# Shaping a nanobody against a cofactor biosynthesis domain

Let us begin with a phenylalanine, an aromatic ring on a helix near the end of the target's chain. It belonged to a dinitrogenase iron-molybdenum cofactor biosynthesis domain-containing protein from Desulfobterales, and the binder was a nanobody. Every structure and outcome here came from computer prediction, and nothing was measured.

The target sequence: MIRIAIPVFHKRVSPVLDNCTRLLIIDFDQDSEISRQEISLVKFSLVERFNLIKKMNVNVIICCAISEVMDYMIHGTDIQLICGIVGDVNQVLAAHLSNQLDDASFNMPG

The starting nanobody: DVQLQASGGGSVQAGGSLRLSCVASQNLDDFYLMGWYRQVPGSQRERVALISEVRTNYAGSVEGRFTISRDNAKNSIYLQMNNLKPEDSAVYYCRARGEGSYWGQGTQVTVSS

Predicted starting complex, target first:
């Protein structure tokens, strides 16, 4: 089982993980989605967000931007971090599953 | 209880064409990724082509020869297979992914030299 976390705003990847209000958690068995849930991060500090991500045994984070501090903390773990990603969450998931997430349409300019 | 009905397989000579169809029992908007896989006896199923609302993806061995498409009004995806080769011979399966993953029954494609 692989657990993916995506900061979200409505149906899109949220701009910054550090202050996003909702975190989408998706579980895959091999390449099949078996569950998804959203968690409210309102009132979570930066450290509390990191501790939650670790406590939930997240394997992959797909996000747009993160702060240097959050980036540093995540790199101290075995969590795979995929940054610079923009777009509709389901289109991002489809691209991830088809190995097309490196396409320019899903990446932040610059 | 999603059902996928695949059809359009058959026998052709090398260089020929076939068009596969896959009809879903429900609206394609319920799935964020659909596609075609193929299997030769004794091997695992391999990806042939994938389609989402905005993108397609092809295995290198079929790129330029095969075209995947979808028709939301008919709840269907298609695989147009041109310039067929003997190595394309396999059972072809369609697949739909959303909350859950669903497979159609196979349709046999046989390409003779």
């Amino acid at each position: 089982m692989i657990r993916i976390a995506i900061p979200v705003f409505h149906k899109r990847v949220s701009p910054v993980l550090d202050n996003c209000t909702r975190l989408l958690i998706i579980d895959f068995d091999q390449d099949s989605e078996i569950s998804r849930q959203e968690i409210s991060l309102v009132k979570f500090s930066l450290v509390e967000r990191f501790n939650l991500i670790k406590k939930m045994n997240v394997n992959v984070i797909i996000c747009c931007a993160i702060s240097e501090v959050m980036d540093y903390m995540i790199h101290g773990t075995d969590i795979q971090l995929i940054c610079g990603i923009v777009g509709d969450v389901n289109q991002v998931l489809a691209a991830h599953l088809s190995n097309q997430l490196d396409d320019a349409s899903f990446n932040m300019p610059g | 209880d999603v059902q996928l009905q695949a059809s359009g397989g058959g026998s052709v000579q090398a260089g020929g064409s076939l068009r596969l169809s896959c009809v879903a029992s429900q609206n394609l908007d319920d799935f964020y990724l659909m596609g075609w896989y193929r299997q030769v006896p004794g091997s695992q199923r391999e990806r042939v082509a994938l389609i989402s609302e905005v993108r397609t993806n092809y295995a290198g061995s079929v790129e330029g020869r095969f075209t995947i498409s979808r028709d939301n009004a008919k709840n269907s995806i298609y695989l147009q297979m041109n310039n067929l080769k003997p190595e394309d011979s396999a059972v072809y399966y369609c697949r739909a992914r959303g909350e859950g993953s669903y497979w159609g029954q196979g349709t046999q494609v046989t390409v003779s030299s």

Residues were numbered straight along each chain, without an antibody scheme. Each mutant was built on the current lead, the best design up to that point, and compared with it.

## Tyrosine 32 to phenylalanine and leucine 33 to glycine

The starting nanobody could not be placed reliably on the target, so its residues had no assignable contacts. The first mutant removed a hydroxyl and a leucine side chain from CDR1. It ranked lower. Its placement was also uncertain, and neither replacement could be blamed alone.

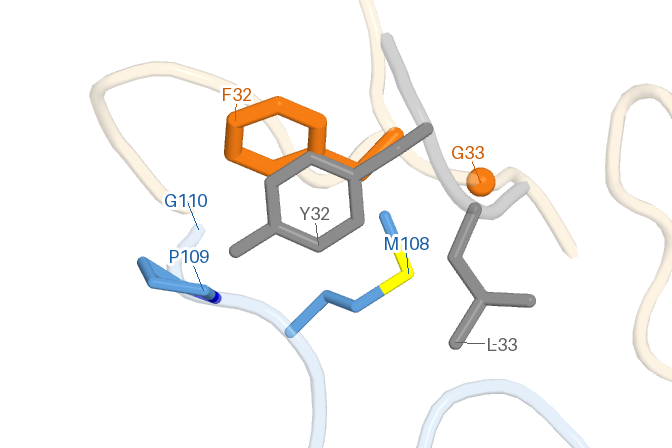
Tyrosine 32 to phenylalanine and leucine 33 to glycine near target Met108, Pro109 and Gly110, with the old binder laid onto the new pose, old side chains gray, new ones orange and target residues blue. Only one of the repeated predictions is pictured each time, with dashes for its possible hydrogen bonds; a bond that most other predictions lack is treated as absent in the text.

## Glycine 100 to serine

In CDR3, the flexible Gly100 acquired a small polar side chain. This was predicted to be damaging, with no dependable pose to tell us why.

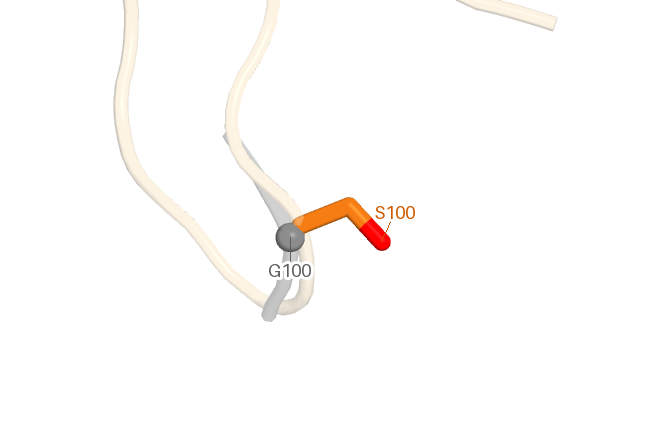
Glycine 100 to serine, with the old binder laid onto the new pose and no target residue near enough to draw.

## Arginine 55 to glycine

Next, CDR2 gave up the long, charged side chain of Arg55. The mutant ranked below the start and still had no settled position on the target.

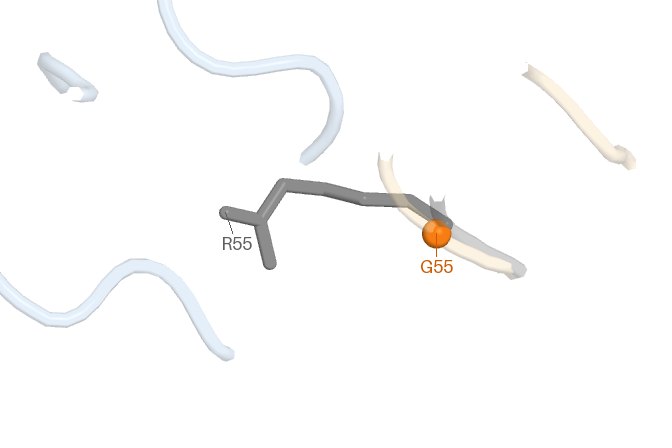
Arginine 55 to glycine, with the old binder overlaid on the new pose and no target residue within drawing range.

## Serine 52 to threonine

Also in CDR2, this replacement kept a hydroxyl and added a methyl group. The ranking fell, and the model was too uncertain to explain it.

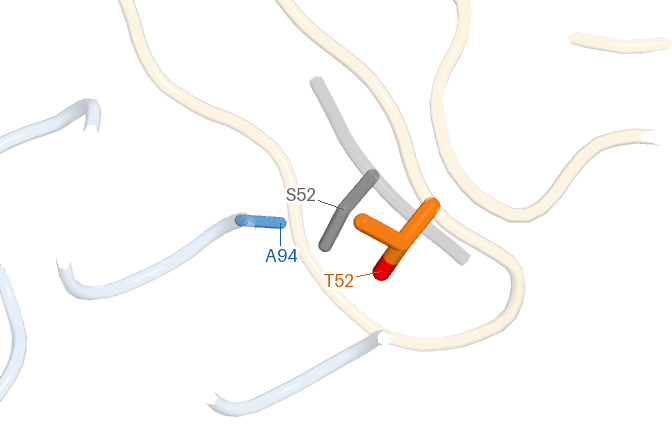
Serine 52 to threonine beside target Ala94.

## Arginine 55 to valine

Here Arg55, with no known partner, became a short, branched hydrophobic residue. The mutant ranked higher and became the current lead. A credible pose now emerged, with Val55 resting against target Phe106. Since glycine had not helped, the gain probably required a side chain able to pack against that ring, beyond simply losing the charge.

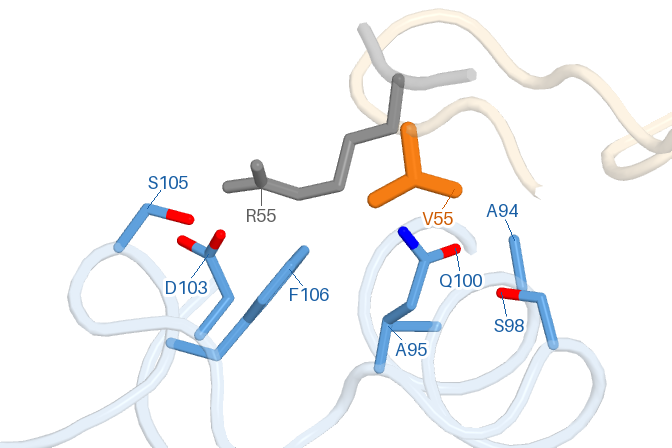
Arginine 55 to valine among target Ala94, Ser98, Gln100, Asp103 and Phe106.

## Serine 101 to histidine

Ser101 in CDR3, which only grazed target Ser32, was exchanged for an imidazole-bearing residue. The replacement was predicted to be severely damaging. The pose became unreliable again, perhaps because the ring was too bulky for this spot.

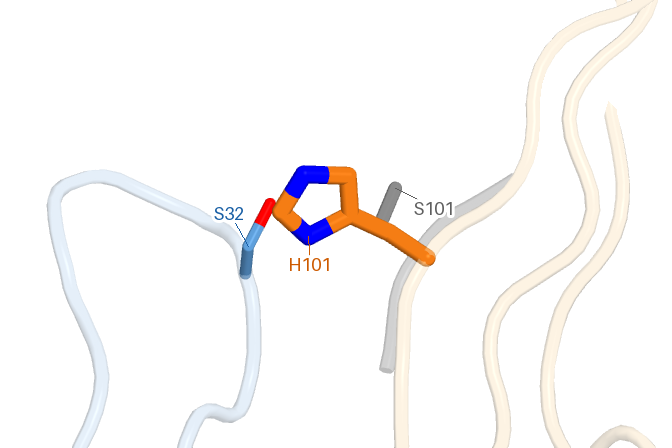
Serine 101 to histidine near target Ser32, with the mutant laid onto the earlier design's pose.

## Valine 55 to histidine and arginine 97 to asparagine

Now consider a pair. Val55 lay against target Phe106, while Arg97 in CDR3 formed a salt bridge with target Asp31 and a hydrogen bond to its backbone. Together, the replacements were predicted to be advantageous, and both were carried forward.

His55 kept the Phe106 contact, packed against target Gln100 and Asp103, and hydrogen-bonded to Asp103. Asn97 lost the salt bridge but retained the backbone bond. Elsewhere, binder Arg95 gained packing and a backbone hydrogen bond at target Asp31, Ser101 settled against target Ser32, and Val54 left target Gln91. A polar ring plausibly suited the mixed aromatic and polar patch, though the credit could not be divided between the replacements.

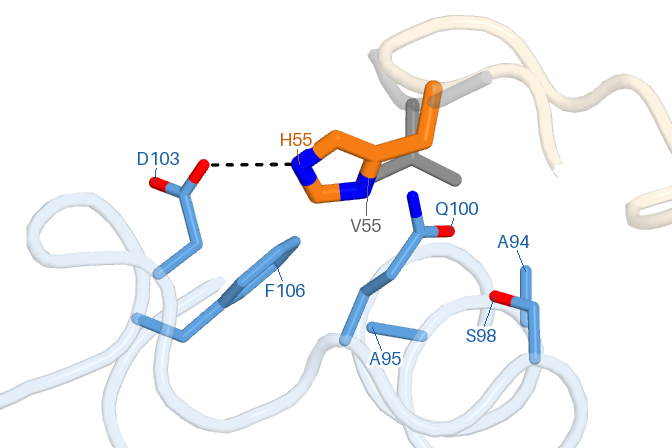
Valine 55 to histidine facing target Gln100, Asp103 and Phe106.

## Valine 54 to asparagine and serine 101 to asparagine

In the current lead, Val54 of CDR2 touched target Phe106. Ser101 sat against target Ser32 and shared a main-chain hydrogen bond with target Glu33. With asparagine at both positions, the mutant ranked far lower and lacked a trustworthy pose. Lost hydrophobic contact, crowding in CDR3 or both might have been responsible.

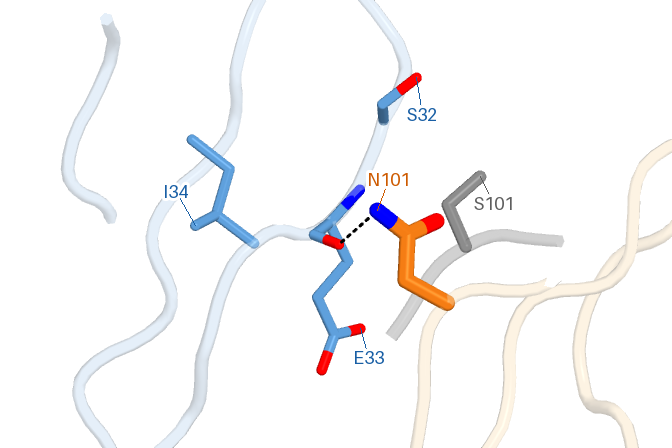
Serine 101 to asparagine beside target Ser32, Glu33 and Ile34.

## Serine 101 to histidine, alongside His55 and Asn97

This replacement came up again, now with Ser101 seated along target Ser32 and Glu33. It ranked lower. Yet His101 preserved both contacts and added a hydrogen bond to the Glu33 backbone, so the contacts did not explain the loss. A preference for a small residue here would fit all the mutants at this position.

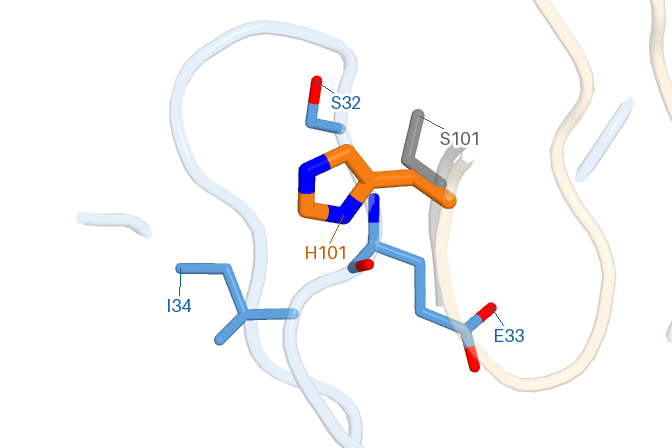
Serine 101 to histidine along target Ser32, Glu33 and Ile34.

## Glycine 100 to serine, alongside His55 and Asn97

Binder Gly100 now brushed target Glu33. Serine in its place was predicted to be strongly damaging, although the contact remained just as faint. Glycine can adopt backbone angles that other residues find costly, and the loop may have needed that freedom.

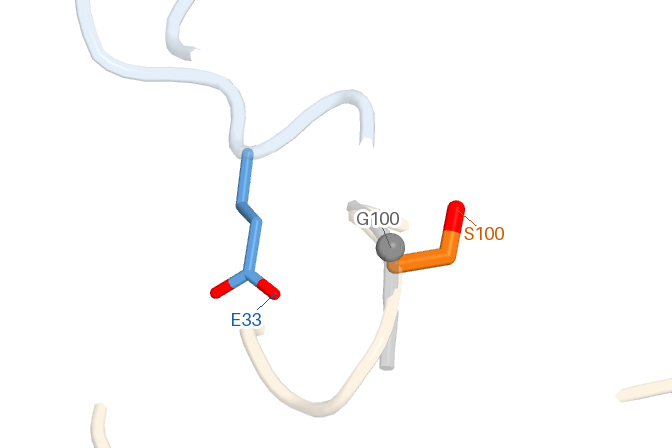
Glycine 100 to serine next to target Glu33.

## Glutamate 53 to asparagine and asparagine 97 to arginine

Glu53 in CDR2 hydrogen-bonded to target Gln91, and binder Asn97 to the backbone of target Asp31. Shortening and neutralizing the first while restoring arginine at the second sent the ranking far down. No reliable pose remained. Arginine had been compatible with a pose earlier, which cast some suspicion on losing Glu53, but neither replacement was tested alone.

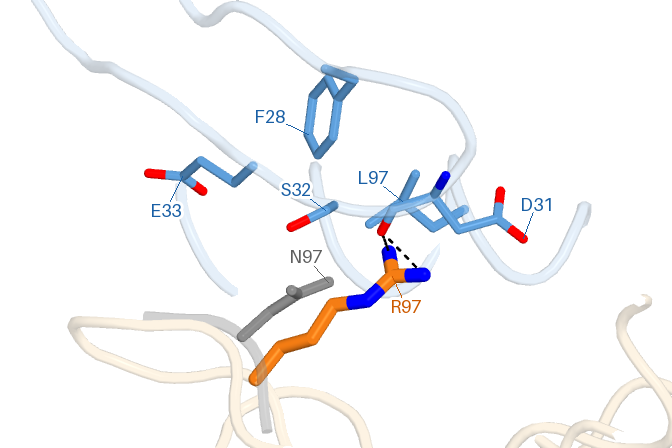
Asparagine 97 to arginine near target Phe28, Asp31, Ser32, Glu33 and Leu97.

## Tyrosine 32 to asparagine

Back in CDR1, Tyr32 hydrogen-bonded to target Glu33 and packed against it, as well as against target Asn90, Leu93, Ala94 and Leu97. The asparagine mutant ranked far lower and could not be placed with confidence. A short amide presumably could not span strand and helix as the tyrosine had.

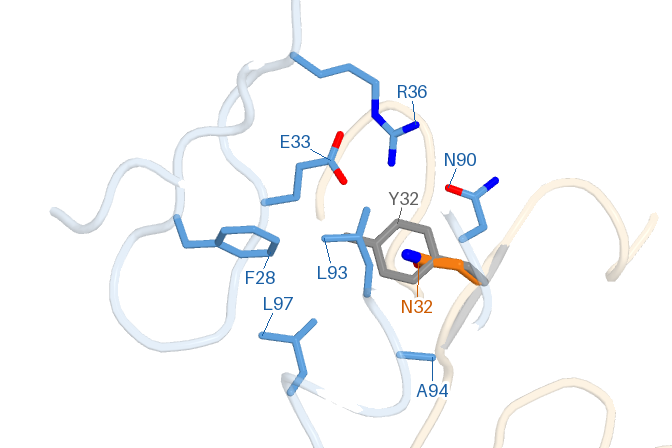
Tyrosine 32 to asparagine among target Glu33, Asn90, Leu93, Ala94 and Leu97, with the mutant laid onto the earlier design's pose.

## Valine 54 to tryptophan and glycine 100 to lysine

Both replacements added bulk, one where Val54 met target Phe106 and one where Gly100 skimmed target Glu33. The pair was predicted to be highly damaging, and the pose became uncertain. Since even serine had hurt at binder position 100, lysine might have been enough to do this, leaving the tryptophan's own effect unknown.

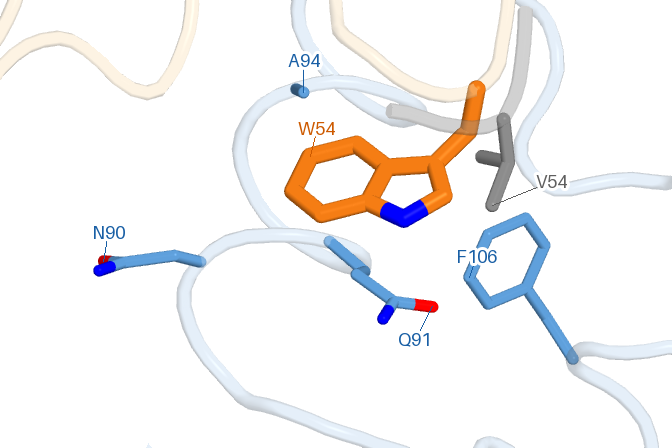
Valine 54 to tryptophan near target Asn90, Gln91, Ala94 and Phe106.

## Asparagine 97 to serine

What about a shorter polar residue where binder Asn97 bonded to the backbone of target Asp31? This mutant ranked lower. Ser97 made no consistent target contact, binder Tyr32 lost its packing against target Leu93, and Ser101 traded its main-chain bond with target Glu33 for a hydrogen bond to target Ser32. Serine was probably too short to hold the loop in the same position.

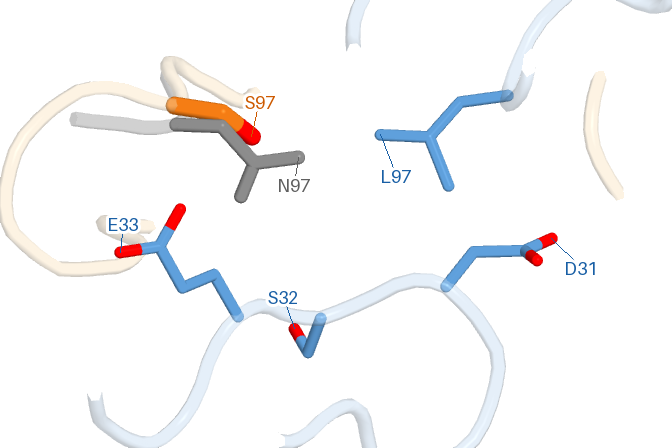
Asparagine 97 to serine near target Asp31, Ser32, Glu33 and Leu97.

## Arginine 95 to histidine

At the base of CDR3, Arg95 packed against target Asp31 and Ser32, hydrogen-bonding to the backbone of the former and to the latter. Histidine ranked far higher, and this mutant became the current lead.

His95 itself kept only the hydrogen bond to Ser32, but notice its neighbours. Framework Tyr37 gained packing against target Asp31, while binder Asn97 and Ser101 each gained a hydrogen bond to the backbone of target Glu33. The more compact side chain seemed to let the surrounding residues fit the strand better.

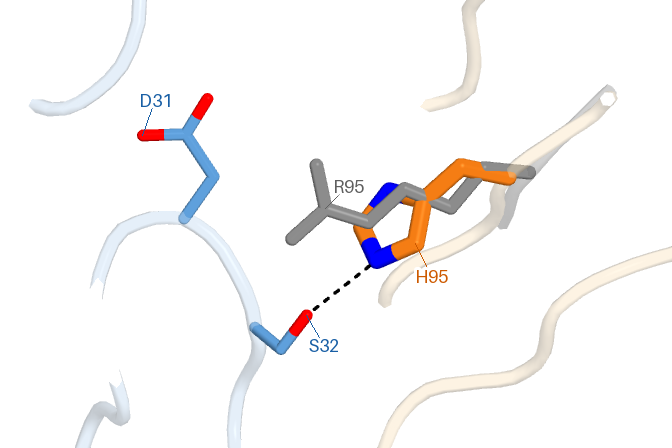
Arginine 95 to histidine beside target Asp31 and Ser32.

## Leucine 50 to tryptophan

Leu50 in CDR2 leaned on target Ser98. A large indole here was predicted to be tolerated, ranking about level with the current lead, and it was not kept. Trp50 hydrogen-bonded to Ser98, binder Arg47 gained packing against target Asp31, and His55 bonded to target Gln100. Meanwhile, binder Tyr37 and Asn57 lost their packing against target Asp31 and Ser98, respectively. The gains and losses apparently cancelled.

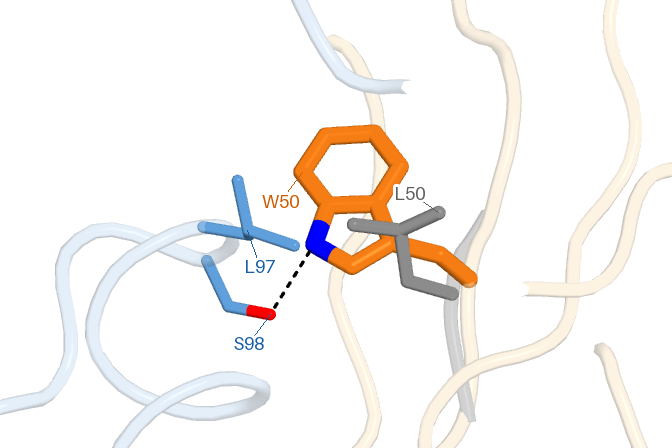
Leucine 50 to tryptophan beside target Leu97 and Ser98.

## Tyrosine 32 to valine

Binder Tyr32 still bonded to target Glu33 and lay against it, along with target Asn90, Leu93 and Ala94. Substituting a small hydrophobic residue lowered the ranking sharply and left no dependable pose. Valine probably lacked the necessary reach, and it had no hydroxyl to offer.

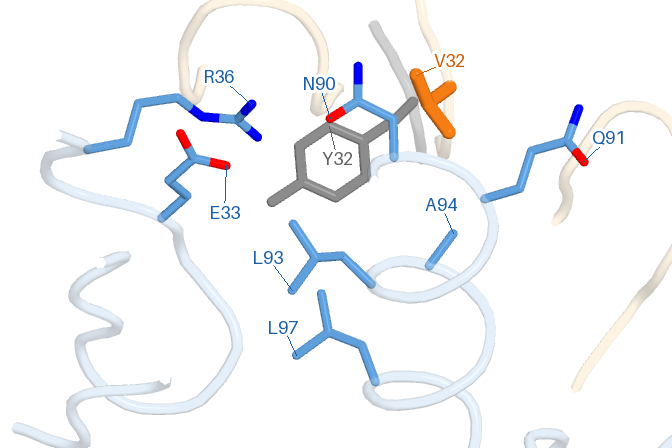
Tyrosine 32 to valine among target Glu33, Asn90, Leu93 and Ala94.

## Tyrosine 32 to isoleucine

Isoleucine offered one more carbon than valine in place of the same tyrosine, between target Glu33 and the helix. It too was predicted to be severely damaging, with the placement unresolved. Hydrophobicity alone appeared insufficient, although these mutants did not separate the value of the ring from that of its hydroxyl.

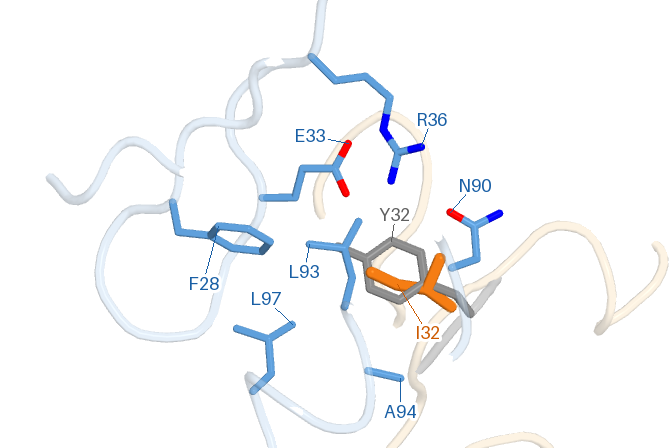
Tyrosine 32 to isoleucine among target Phe28, Glu33, Asn90, Leu93 and Ala94.

## Arginines 55 and 95 to histidine and arginine 97 to asparagine

The best design overall was the arginine 95 to histidine mutant, which also carried His55 and Asn97. It ranked far higher than the start and had a confidently predicted interface.

Its sequence: DVQLQASGGGSVQAGGSLRLSCVASQNLDDFYLMGWYRQVPGSQRERVALISEVHTNYAGSVEGRFTISRDNAKNSIYLQMNNLKPEDSAVYYCHANGEGSYWGQGTQVTVSS

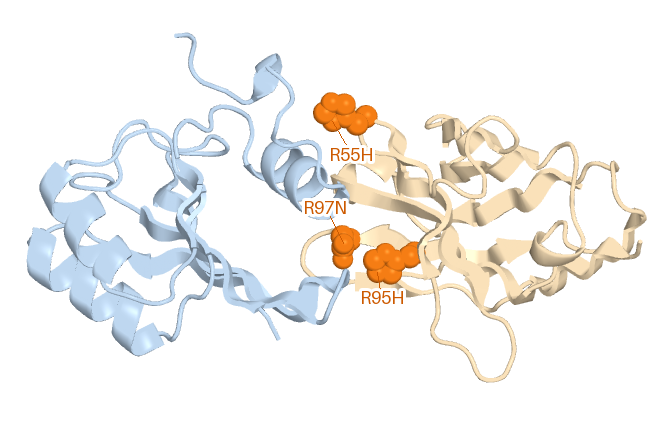
The whole final complex, with the target pale blue, the binder pale orange and the side chains that differ from the start as orange spheres.

So what did this target want from a binder? The predictions favored a tyrosine at binder position 32, hydrogen-bonding to target Glu33 while lying against the helix at Asn90, Leu93 and Ala94. Beside it, binder Leu33 covered target Ala94 and Leu97.

Along target Asp31 to Glu33, they favored medium-sized polar side chains, histidine at binder position 95 and asparagine at 97, followed by the small Gly100 and Ser101. Much of that hydrogen bonding involved backbone atoms, while framework Tyr37 and Arg47 engaged target Asp31 through a hydrogen bond and a salt bridge.

At target Phe106, they favored a side chain at binder position 55 that could pack against the ring, with histidine also reaching target Asp103. Binder Glu53 and Val54, both finally at target Gln91, seemed worth keeping, though each was changed only as part of a pair.

The choices to avoid, by these predictions, were smaller non-aromatic residues at binder position 32, arginine or glycine at 55, arginine at 95, serine at 97, and added bulk at 100 or 101.